# An antibody interface on a DUF2007 domain

The target is a DUF2007 domain-containing protein from an Armatimonadota bacterium.

Target sequence: MDMRWYILGERERQRIGQFVAVAAAYDDMTATLVRDHLLQNGIDAAFPPVFTLYWSKPTRIWVHADDEAEALRLLEELRARWVSN

Starting antibody Fv: VH: QVQLKESGPGLVAPSQSLSITCTVSGFSSSFYEDHWVRQPPGKGLEWLGVISFLGETDYNSALMSRLSINRDNSKSQVFLKLNSLQTDDTAIYYCARGYSDLPSYLEYWGQGTLVTVSA VL: DIQMTQSPASLSASVGETVTITCRASENINNYLAWYQHKQGKSPQLLVYNANNLAEGVPSRFSGSGSGTQFSLKINSLQPEDFGSYYCQHYDKAPYTFGGGTKLEIK

Predicted complex (target, then binder):
């Protein structure tokens, strides 16, 4: 099963102010599913607004830096369920 | 209780600069986009610009040479600056906030502040 | 820039009537359109987002429809509190322009 998203490795987790990118997704539906998984588990999360400059790239999912470790744990759980099904 | 509140100068002379502060409180998330919108007397709503939670901006094409938007997350404030004021810049100025989802709409609005540009 | 053409500019109606306001985009904006109500002396209020989703707390007599370039806001069984101005706005790509507005007046 082709995964349309991935968890960002330590070197890839860009930081801007109090925010850190934790995942990337290749389409809007997948980005929404990944973000919603975090939200449903109490982690506030977003991906950037739609400006023309961002449509050609994978969408990055951002969390608050204080939530990074828990966000990564939840994403590992999501990835495990995604692959096994 | 969530709130946006604009604070502006009221009366400003032509050729001067306008500075308006939007103070935001009561939100449990920091993943919002902040917009500025104005309404000149007797006219409709005019979108001015946006600043994302990452600090990225975009502006109304007609005003972009005179307009800047900045944000200070530590103070929960968003700033509008409009240079080289003219009398047709007289308007009620609103800050508004949308959730930083793709795409976003303006769910929360401030009360508005009237700015009059007059000699 | 995407232009939003809203019609009619003004509309008179009686309490209990049903009215429809339309908005046309100059290019395809998918469903990235919102409707706002704006009463004199008040802040604008979101009514509809993503063309047809009712915002929280908005009465079910309001409904939005359309996609692509043609959009409508319908208000069934008008109430006294529904009189005021209405605006569409797109948010497909910046600048996020508003329609020219519709003033809904009591007949």
């Amino acid at each position: 099963m082709d995964m349309r998203w991935y968890i960002l490795g330590e070197r890839e987790r860009q930081r801007i102010g109090q925010f850190v990118a934790v995942a990337a997704a290749y389409d809007d539906m997948t980005a929404t599913l990944v973000r919603d998984h975090l939200l449903q588990n109490g982690i506030d999360a977003a991906f950037p607004p739609v400006f023309t400059l961002y449509w050609s790239k994978p969408t990055r999912i951002w969390v608050h830096a204080d939530d990074e470790a828990e966000a990564l744990r939840l994403l590992e759980e999501l990835r495990a369920r995604w692959v096994s099904n | 209780q969530v709130q946006l509140k604009e604070s502006g100068p009221g009366l400003v002379a032509p050729s001067q600069s306008l500075s308006i502060t939007c103070t935001v409180s009561g939100f449990s998330s920091s993943f919002y986009e902040d917009h500025w919108v104005r309404q000149p007397p007797g006219k409709g709503l005019e979108w001015l610009g946006v600043i994302s939670f990452l600090g990225e901006t975009d502006y109304n094409s007609a005003l972009m040479s005179r307009l800047s938007i900045n944000r200070d997350n530590s103070k929960s404030q968003v700033f509008l600056k409009l240079n080289s004021l003219q009398t047709d810049d007289t308007a009620i100025y609103y800050c508004a906030r949308g959730y930083s989802d793709l795409p976003s709409y303006l769910e929360y609005w401030g009360q508005g502040t009237l700015v009059t540009v007059s000699a | 820039d995407i232009q939003m053409t809203q019609s009619p500019a003004s509309l008179s109606a009686s309490v209990g009537e049903t009215v429809t306001i339309t908005c046309r985009a100059s290019e395809n904006i998918n469903n990235y359109l919102a409707w706002y109500q704006h009463k004199q002396g008040k802040s604008p209020q979101l009514l509809v987002y993503n063309a047809n989703n009712l915002a929280e707390g908005v009465p079910s007599r309001f409904s939005g429809s359309g996609s692509g370039t043609q959009f409508s806001l319908k208000i069934n069984s008008l109430q006294p509190e529904d009189f005021g101005s209405y605006y569409c706005q797109h948010y497909d790509k910046a600048p996020y322009t508003f329609g020219g507005g519709t003033k809904l007046e009591i007949k």

Antibody residues are marked VH or VL and numbered sequentially along each chain; unmarked residues belong to the target. The site combines strand residues Phe19, Trp62 and Val63, a loop from Asp44 to Phe51, and helical Arg35. All structures and effects described here are computed predictions, not measurements.

## The heavy-chain loops and their neighbors

We begin with VH S29I/F31N/F53I/E56P. In the starting design, VH Ser29 hydrogen-bonds to Asp44, VH Phe31 and Phe53 both lie against Phe19, Ala46 and Trp62, and VH Glu56 has no stable contact. The predicted effect is strongly negative. No reliable pose emerges, perhaps because two broad aromatic contacts disappear together.

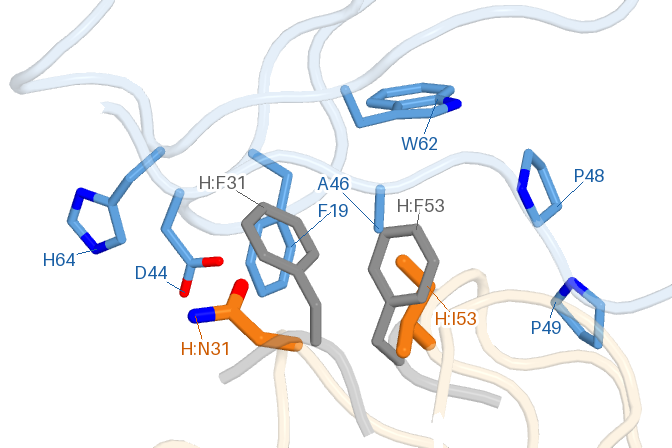
VH F31N/F53I overlaid on the starting pose near Phe19 and Trp62, with old side chains gray, new ones orange and target residues blue. Only one of the repeated predictions is pictured each time, with dashes for its possible hydrogen bonds; the text goes by what most predictions agree on, which may be fewer bonds.

In VH S52D/D101N with VL Y96R, the outgoing residues respectively touch Pro49, form a salt bridge with Arg35, and rest on Phe51. This variant is predicted to improve binding and becomes the current lead. VH Asn101 contacts Ala46 and hydrogen-bonds to Arg35 through its backbone, while the other two make no lasting contact. These contacts do not readily explain the gain.

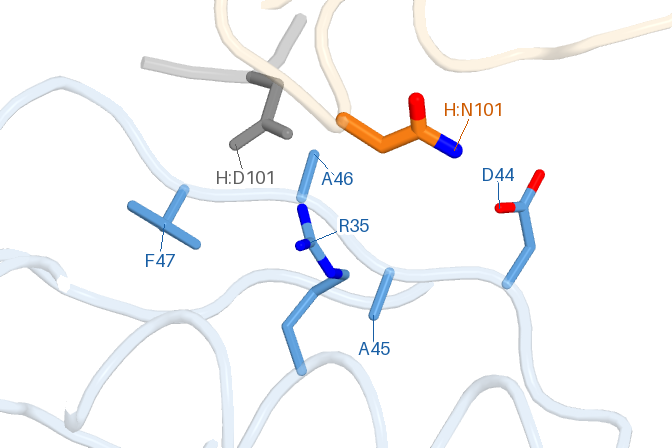
VH D101N beside Arg35 and Ala46.

VH S30P/N101D with VL A94G alters VH Ser30, against Phe19; VH Asn101, against Arg35 and Ala46; and VL Ala94, which lacks a partner. The combination is computed to be highly unfavorable. Without a dependable pose, we cannot tell which substitution is responsible.

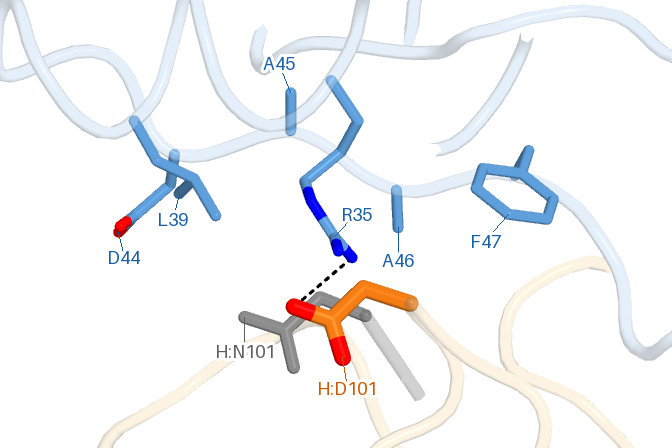
VH N101D near Arg35 and Asp44.

VH S29H/S30M/F53W/N101E replaces residues that meet, in order, Asp44, Phe19, the patch around Trp62, and Arg35. It is expected to be a much weaker binder. Its placement is uncertain, and four larger side chains may crowd the site.

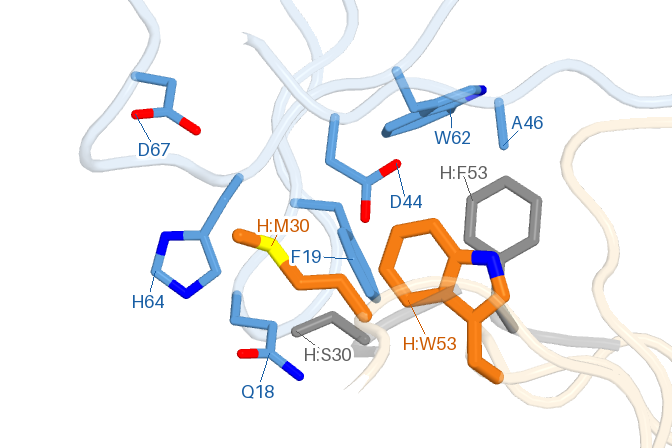
VH F53W/S30M overlaid on the lead's pose near Phe19 and Trp62.

## CDR-H3 and the target's loop

VH D58Y/Y99R with VL A94G changes three residues that have no steady contact in the current lead. The predicted effect is strongly positive, and all three are carried forward. VH Arg99 forms a salt bridge with Asp44 and a hydrogen bond to the Ala45 backbone, apparently outweighing the like charge of nearby Arg35. VH Tyr58 settles against Phe51, and VL Gly94 brushes Val50 and Phe51. New hydrogen bonds also reach Phe47, Arg35 and Asp28, so the credit cannot be assigned to one substitution.

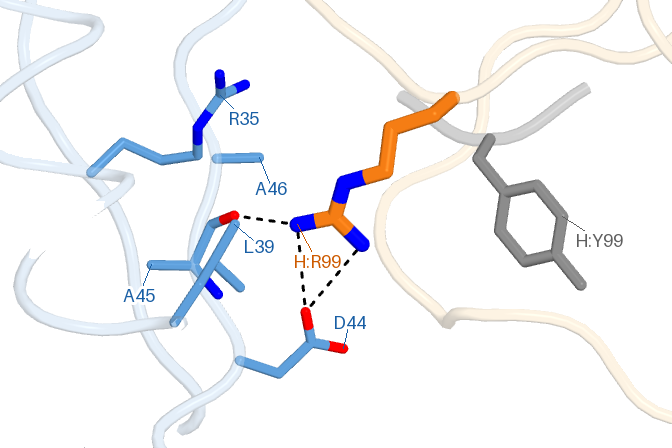
VH Y99R with Arg35, Asp44 and Ala45.

Next comes VH S30P/E33D/P103Y with VL D92Y. VH Ser30 touches Phe19 and hydrogen-bonds to His64, VH Glu33 grazes Pro49, VH Pro103 is unengaged, and VL Asp92 sits near Asp28. The set is expected to help binding and gives the new lead. VH Tyr103 hydrogen-bonds to Asp28 and lies against Val50, while VL Tyr92 removes an acid from beside Asp28. VH Pro30 keeps Phe19, VH Asp33 still grazes Pro49, and VH Leu102 gains packing and a backbone hydrogen bond with Val50. These gains plausibly outweigh the hydrogen bonds lost to His64, Phe47 and Arg35.

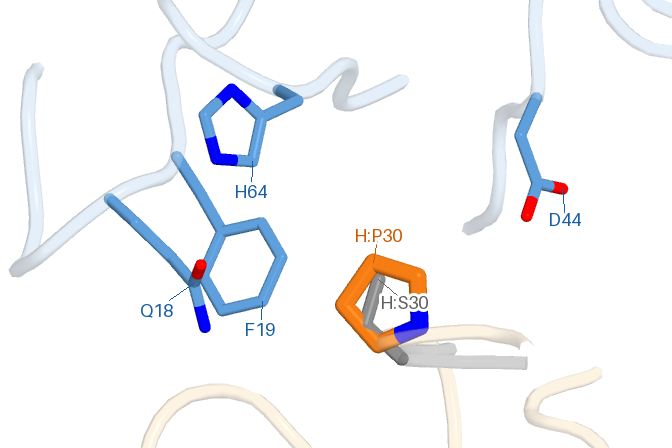
VH S30P beside Phe19 and His64.

VH P30V/Y58F/R99Q/L102H changes the contacts with Phe19 and Phe51, the Asp44 salt bridge, and VH Leu102, which nestles among Asp28, Phe47, Val50 and Thr59. The variant is predicted to impair binding. The pose shifts: VH Val30 keeps Phe19 and VH Phe58 moves to Val50, but VH Gln99 and His102 find no stable partners. Losing both CDR-H3 anchors is the likely cost.

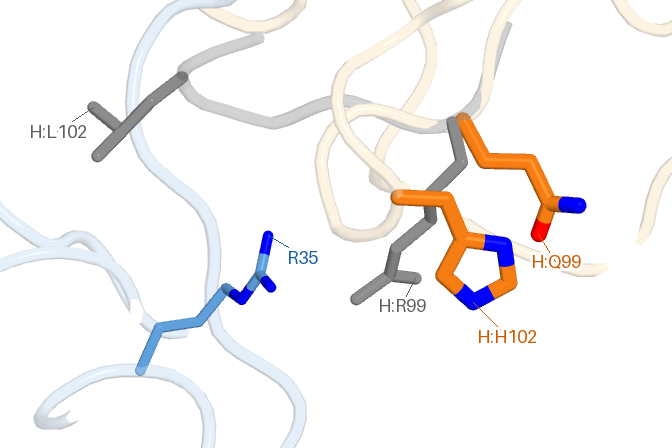
VH L102H/R99Q near Arg35, with the lead overlaid on the variant's pose.

In VH P30S/Y58V/N101S, the old residues contact Phe19, contact Phe51, and skim Arg35 and Phe47 through Pro49, respectively. The result is computed to be unfavorable. VH Ser30 regains its bond to His64, and VH Ser101 makes a backbone bond with Phe47. However, although VH Val58 still reaches Phe51, VH Trp47 and VL Gly94 lose their hold on it, suggesting that enclosing this ring matters more.

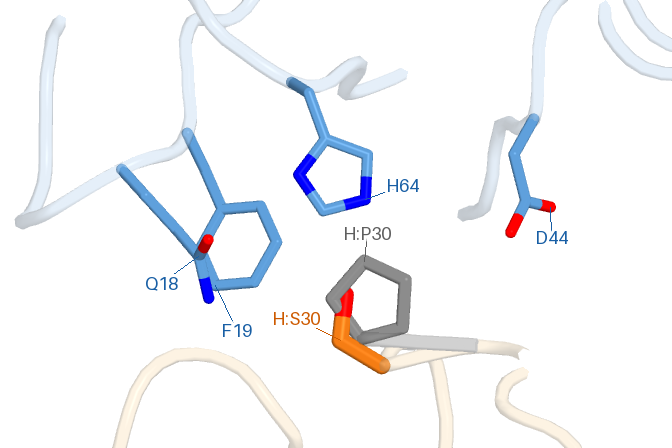
VH P30S beside Phe19 and His64.

## The nonpolar surface from Phe19 to Phe51

VH F53G/S100A/L102K with VL Y92R replaces two extensively packed residues, VH Phe53 and Leu102, and two that make light contact, VH Ser100 near Ala46 and VL Tyr92 near Val50. The predicted effect is sharply negative. No trustworthy pose results; removing a ring and putting a charge among mostly nonpolar neighbors could both contribute.

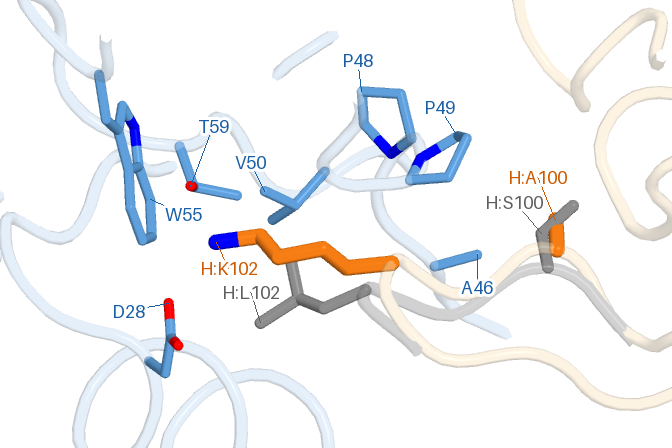
VH L102K/S100A overlaid on the lead's pose near Asp28, Ala46 and Val50.

Consider VH F31W/L102G with VL G94S. VH Phe31 spans Phe19, Asp44 through Ala46, Trp62 and Val63, while VH Leu102 and VL Gly94 make backbone bonds with Val50 and Phe51, respectively. The changes are expected to hurt binding badly. VH Trp31 gains His64 but loses Ala45 and Trp62. VH Gly102 makes only a backbone bond to Phe47, and VL Ser94 touches Phe51 without the hydrogen bond. The fit probably loosens at both ends of the site.

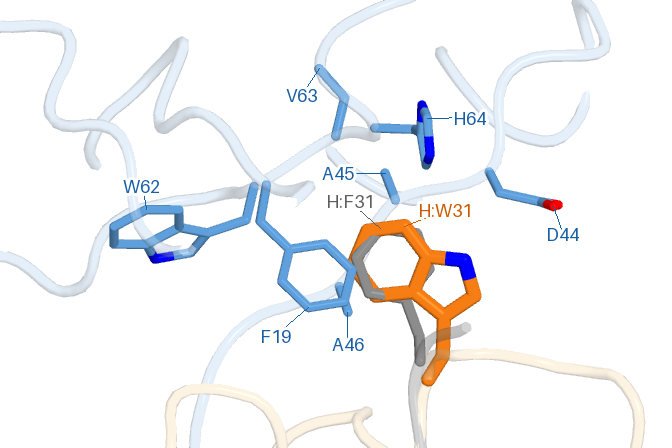
VH F31W among Phe19, Trp62 and His64.

VH Y58V/S100W/N101M alters a Phe51 contact and two residues that only skim Arg35 and the loop around Phe47. A far weaker binder is expected. VH Val58 keeps Phe51, VH Trp100 covers Ala46 through Pro49, and VH Met101 reaches Leu39. Yet VH Phe53 loses Phe47 and Pro48, and VH Trp47 loses Phe51, so the added bulk may displace established packing.

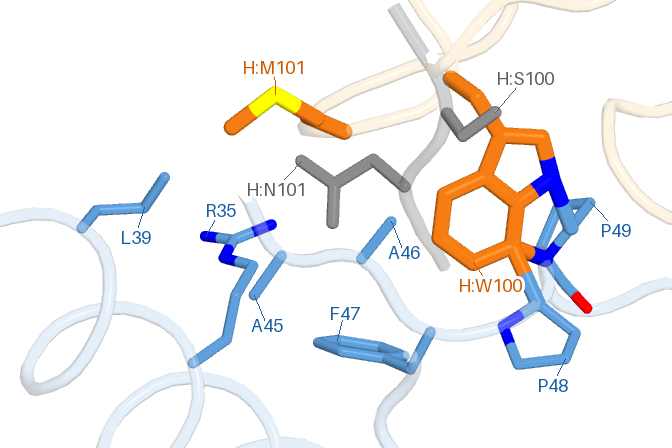
VH S100W/N101M near Leu39 and Ala46 through Pro49.

## Polar contacts and the adjoining packing

For VH D52V with VL Y92V/R96S, note that VH Asp52 now touches Pro49, VL Tyr92 grazes Val50, and VL Arg96 both hydrogen-bonds to the Val50 backbone and lies against Phe51. The variant is predicted to impair binding severely. The valines roughly preserve the old contacts, but VL Ser96 makes none, probably because it is too short. The VH Arg99 salt bridge with Asp44 also disappears.

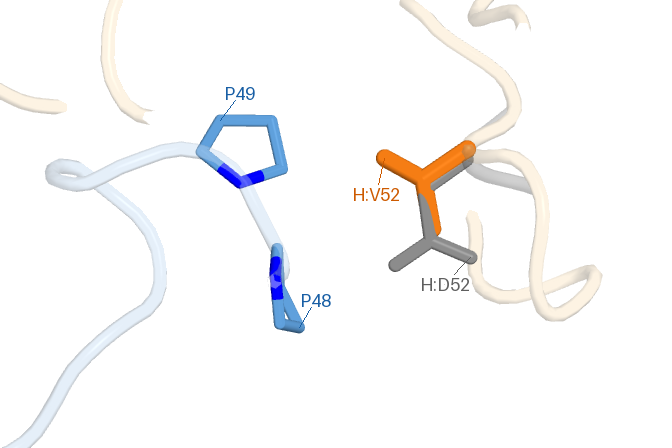
VH D52V beside Pro48 and Pro49.

VH S29R/F31W/F53M changes the serine bonded to Asp44 and both phenylalanines on Phe19 and Trp62. It is computed to be very unfavorable. No pose can be assigned with confidence, which hints that this patch needs a particular shape as well as hydrophobicity.

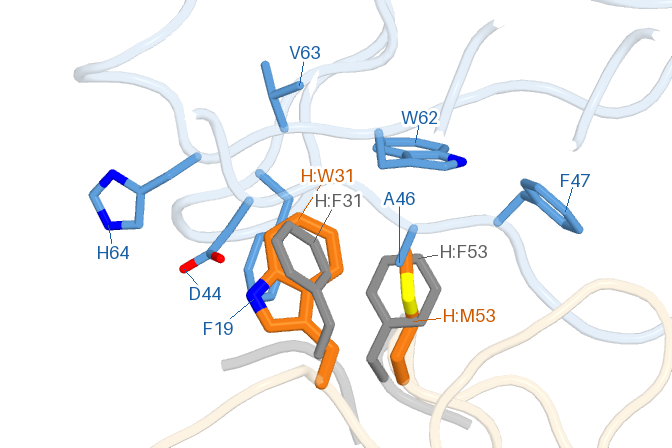
VH F31W/F53M near Phe19, Ala46 and Trp62.

With VH Y58Q/N101L and VL Y92W, the old residues respectively rest on Phe51, skim Arg35 and Phe47 through Pro49, and graze Val50. The predicted effect is negative. The replacements make similar contacts, and VH Ser100 gains a backbone bond with Phe47. However, VH Arg99 loses both Asp44 and Ala45, an indirect change that may account for the decline.

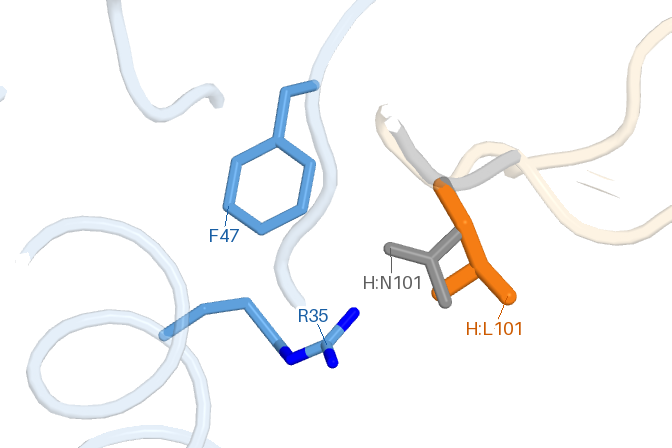
VH N101L beside Arg35 and Phe47.

VH S29K/F53E/L102E puts charges in place of the serine at Asp44, the phenylalanine at Trp62 and the leucine at Val50. This is expected to hurt binding greatly. No reliable pose is found. Burying acids against nonpolar surface is costly, and VH Glu102 could also be repelled by Asp28.

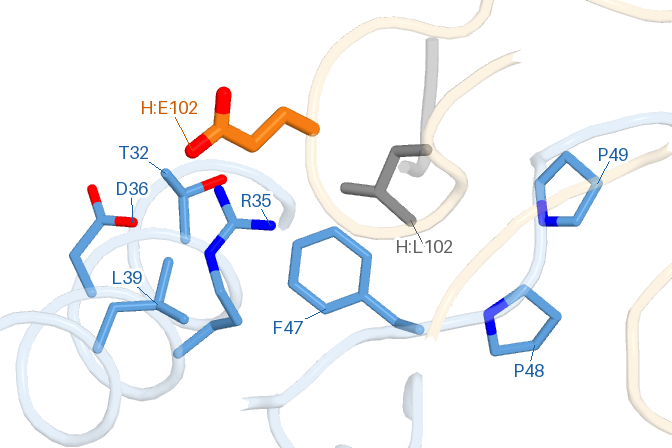
VH L102E overlaid on the lead's pose near Arg35, Phe47 and Pro49.

## What the target asks of a binder

The best design carries VH S30P/E33D/S52D/D58Y/Y99R/D101N/P103Y and VL D92Y/A94G/Y96R. Its interface is modelled with confidence, and it is predicted to bind far better than the starting antibody.

Final sequence: VH: QVQLKESGPGLVAPSQSLSITCTVSGFSSPFYDDHWVRQPPGKGLEWLGVIDFLGETYYNSALMSRLSINRDNSKSQVFLKLNSLQTDDTAIYYCARGRSNLYSYLEYWGQGTLVTVSA VL: DIQMTQSPASLSASVGETVTITCRASENINNYLAWYQHKQGKSPQLLVYNANNLAEGVPSRFSGSGSGTQFSLKINSLQPEDFGSYYCQHYYKGPRTFGGGTKLEIK

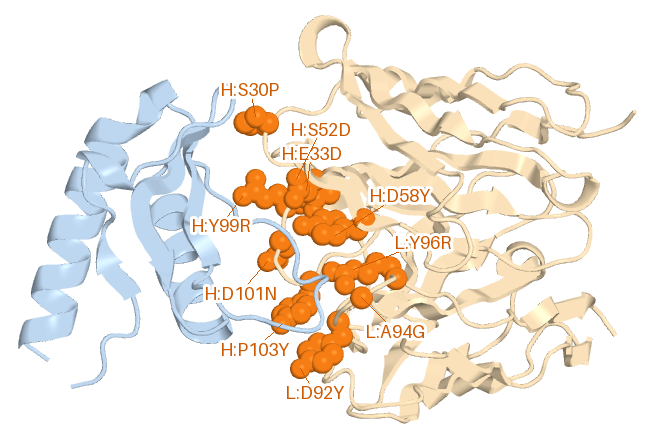
The final complex, with the target pale blue, the binder pale orange and side chains that differ from the start as orange spheres.

Because substitutions were made in groups, preferences at single positions are inferences. The predictions favor phenylalanines at VH 31 and 53, supported by VH Leu54, over the Phe19 and Trp62 patch. They favor enclosing Phe51 with VH Trp47, VH Tyr58 and VL Arg96, with VL Gly94 bonding to its backbone, and setting the nonpolar VH Leu102 against Phe47 and Val50. The target's acids are best met by a small hydrogen-bond donor at VH 29 and an arginine at VH 99 for Asp44, and a tyrosine at VH 103 for Asp28.

The predictions disfavor resizing the two phenylalanines, adding charge at VH 53 or 102, crowding VH 100 and 101, and shortening VL Arg96. An acid near Asp28 also seems best avoided, and a new contact appears to be worth little if it displaces the Asp44 salt bridge or the packing around Phe51.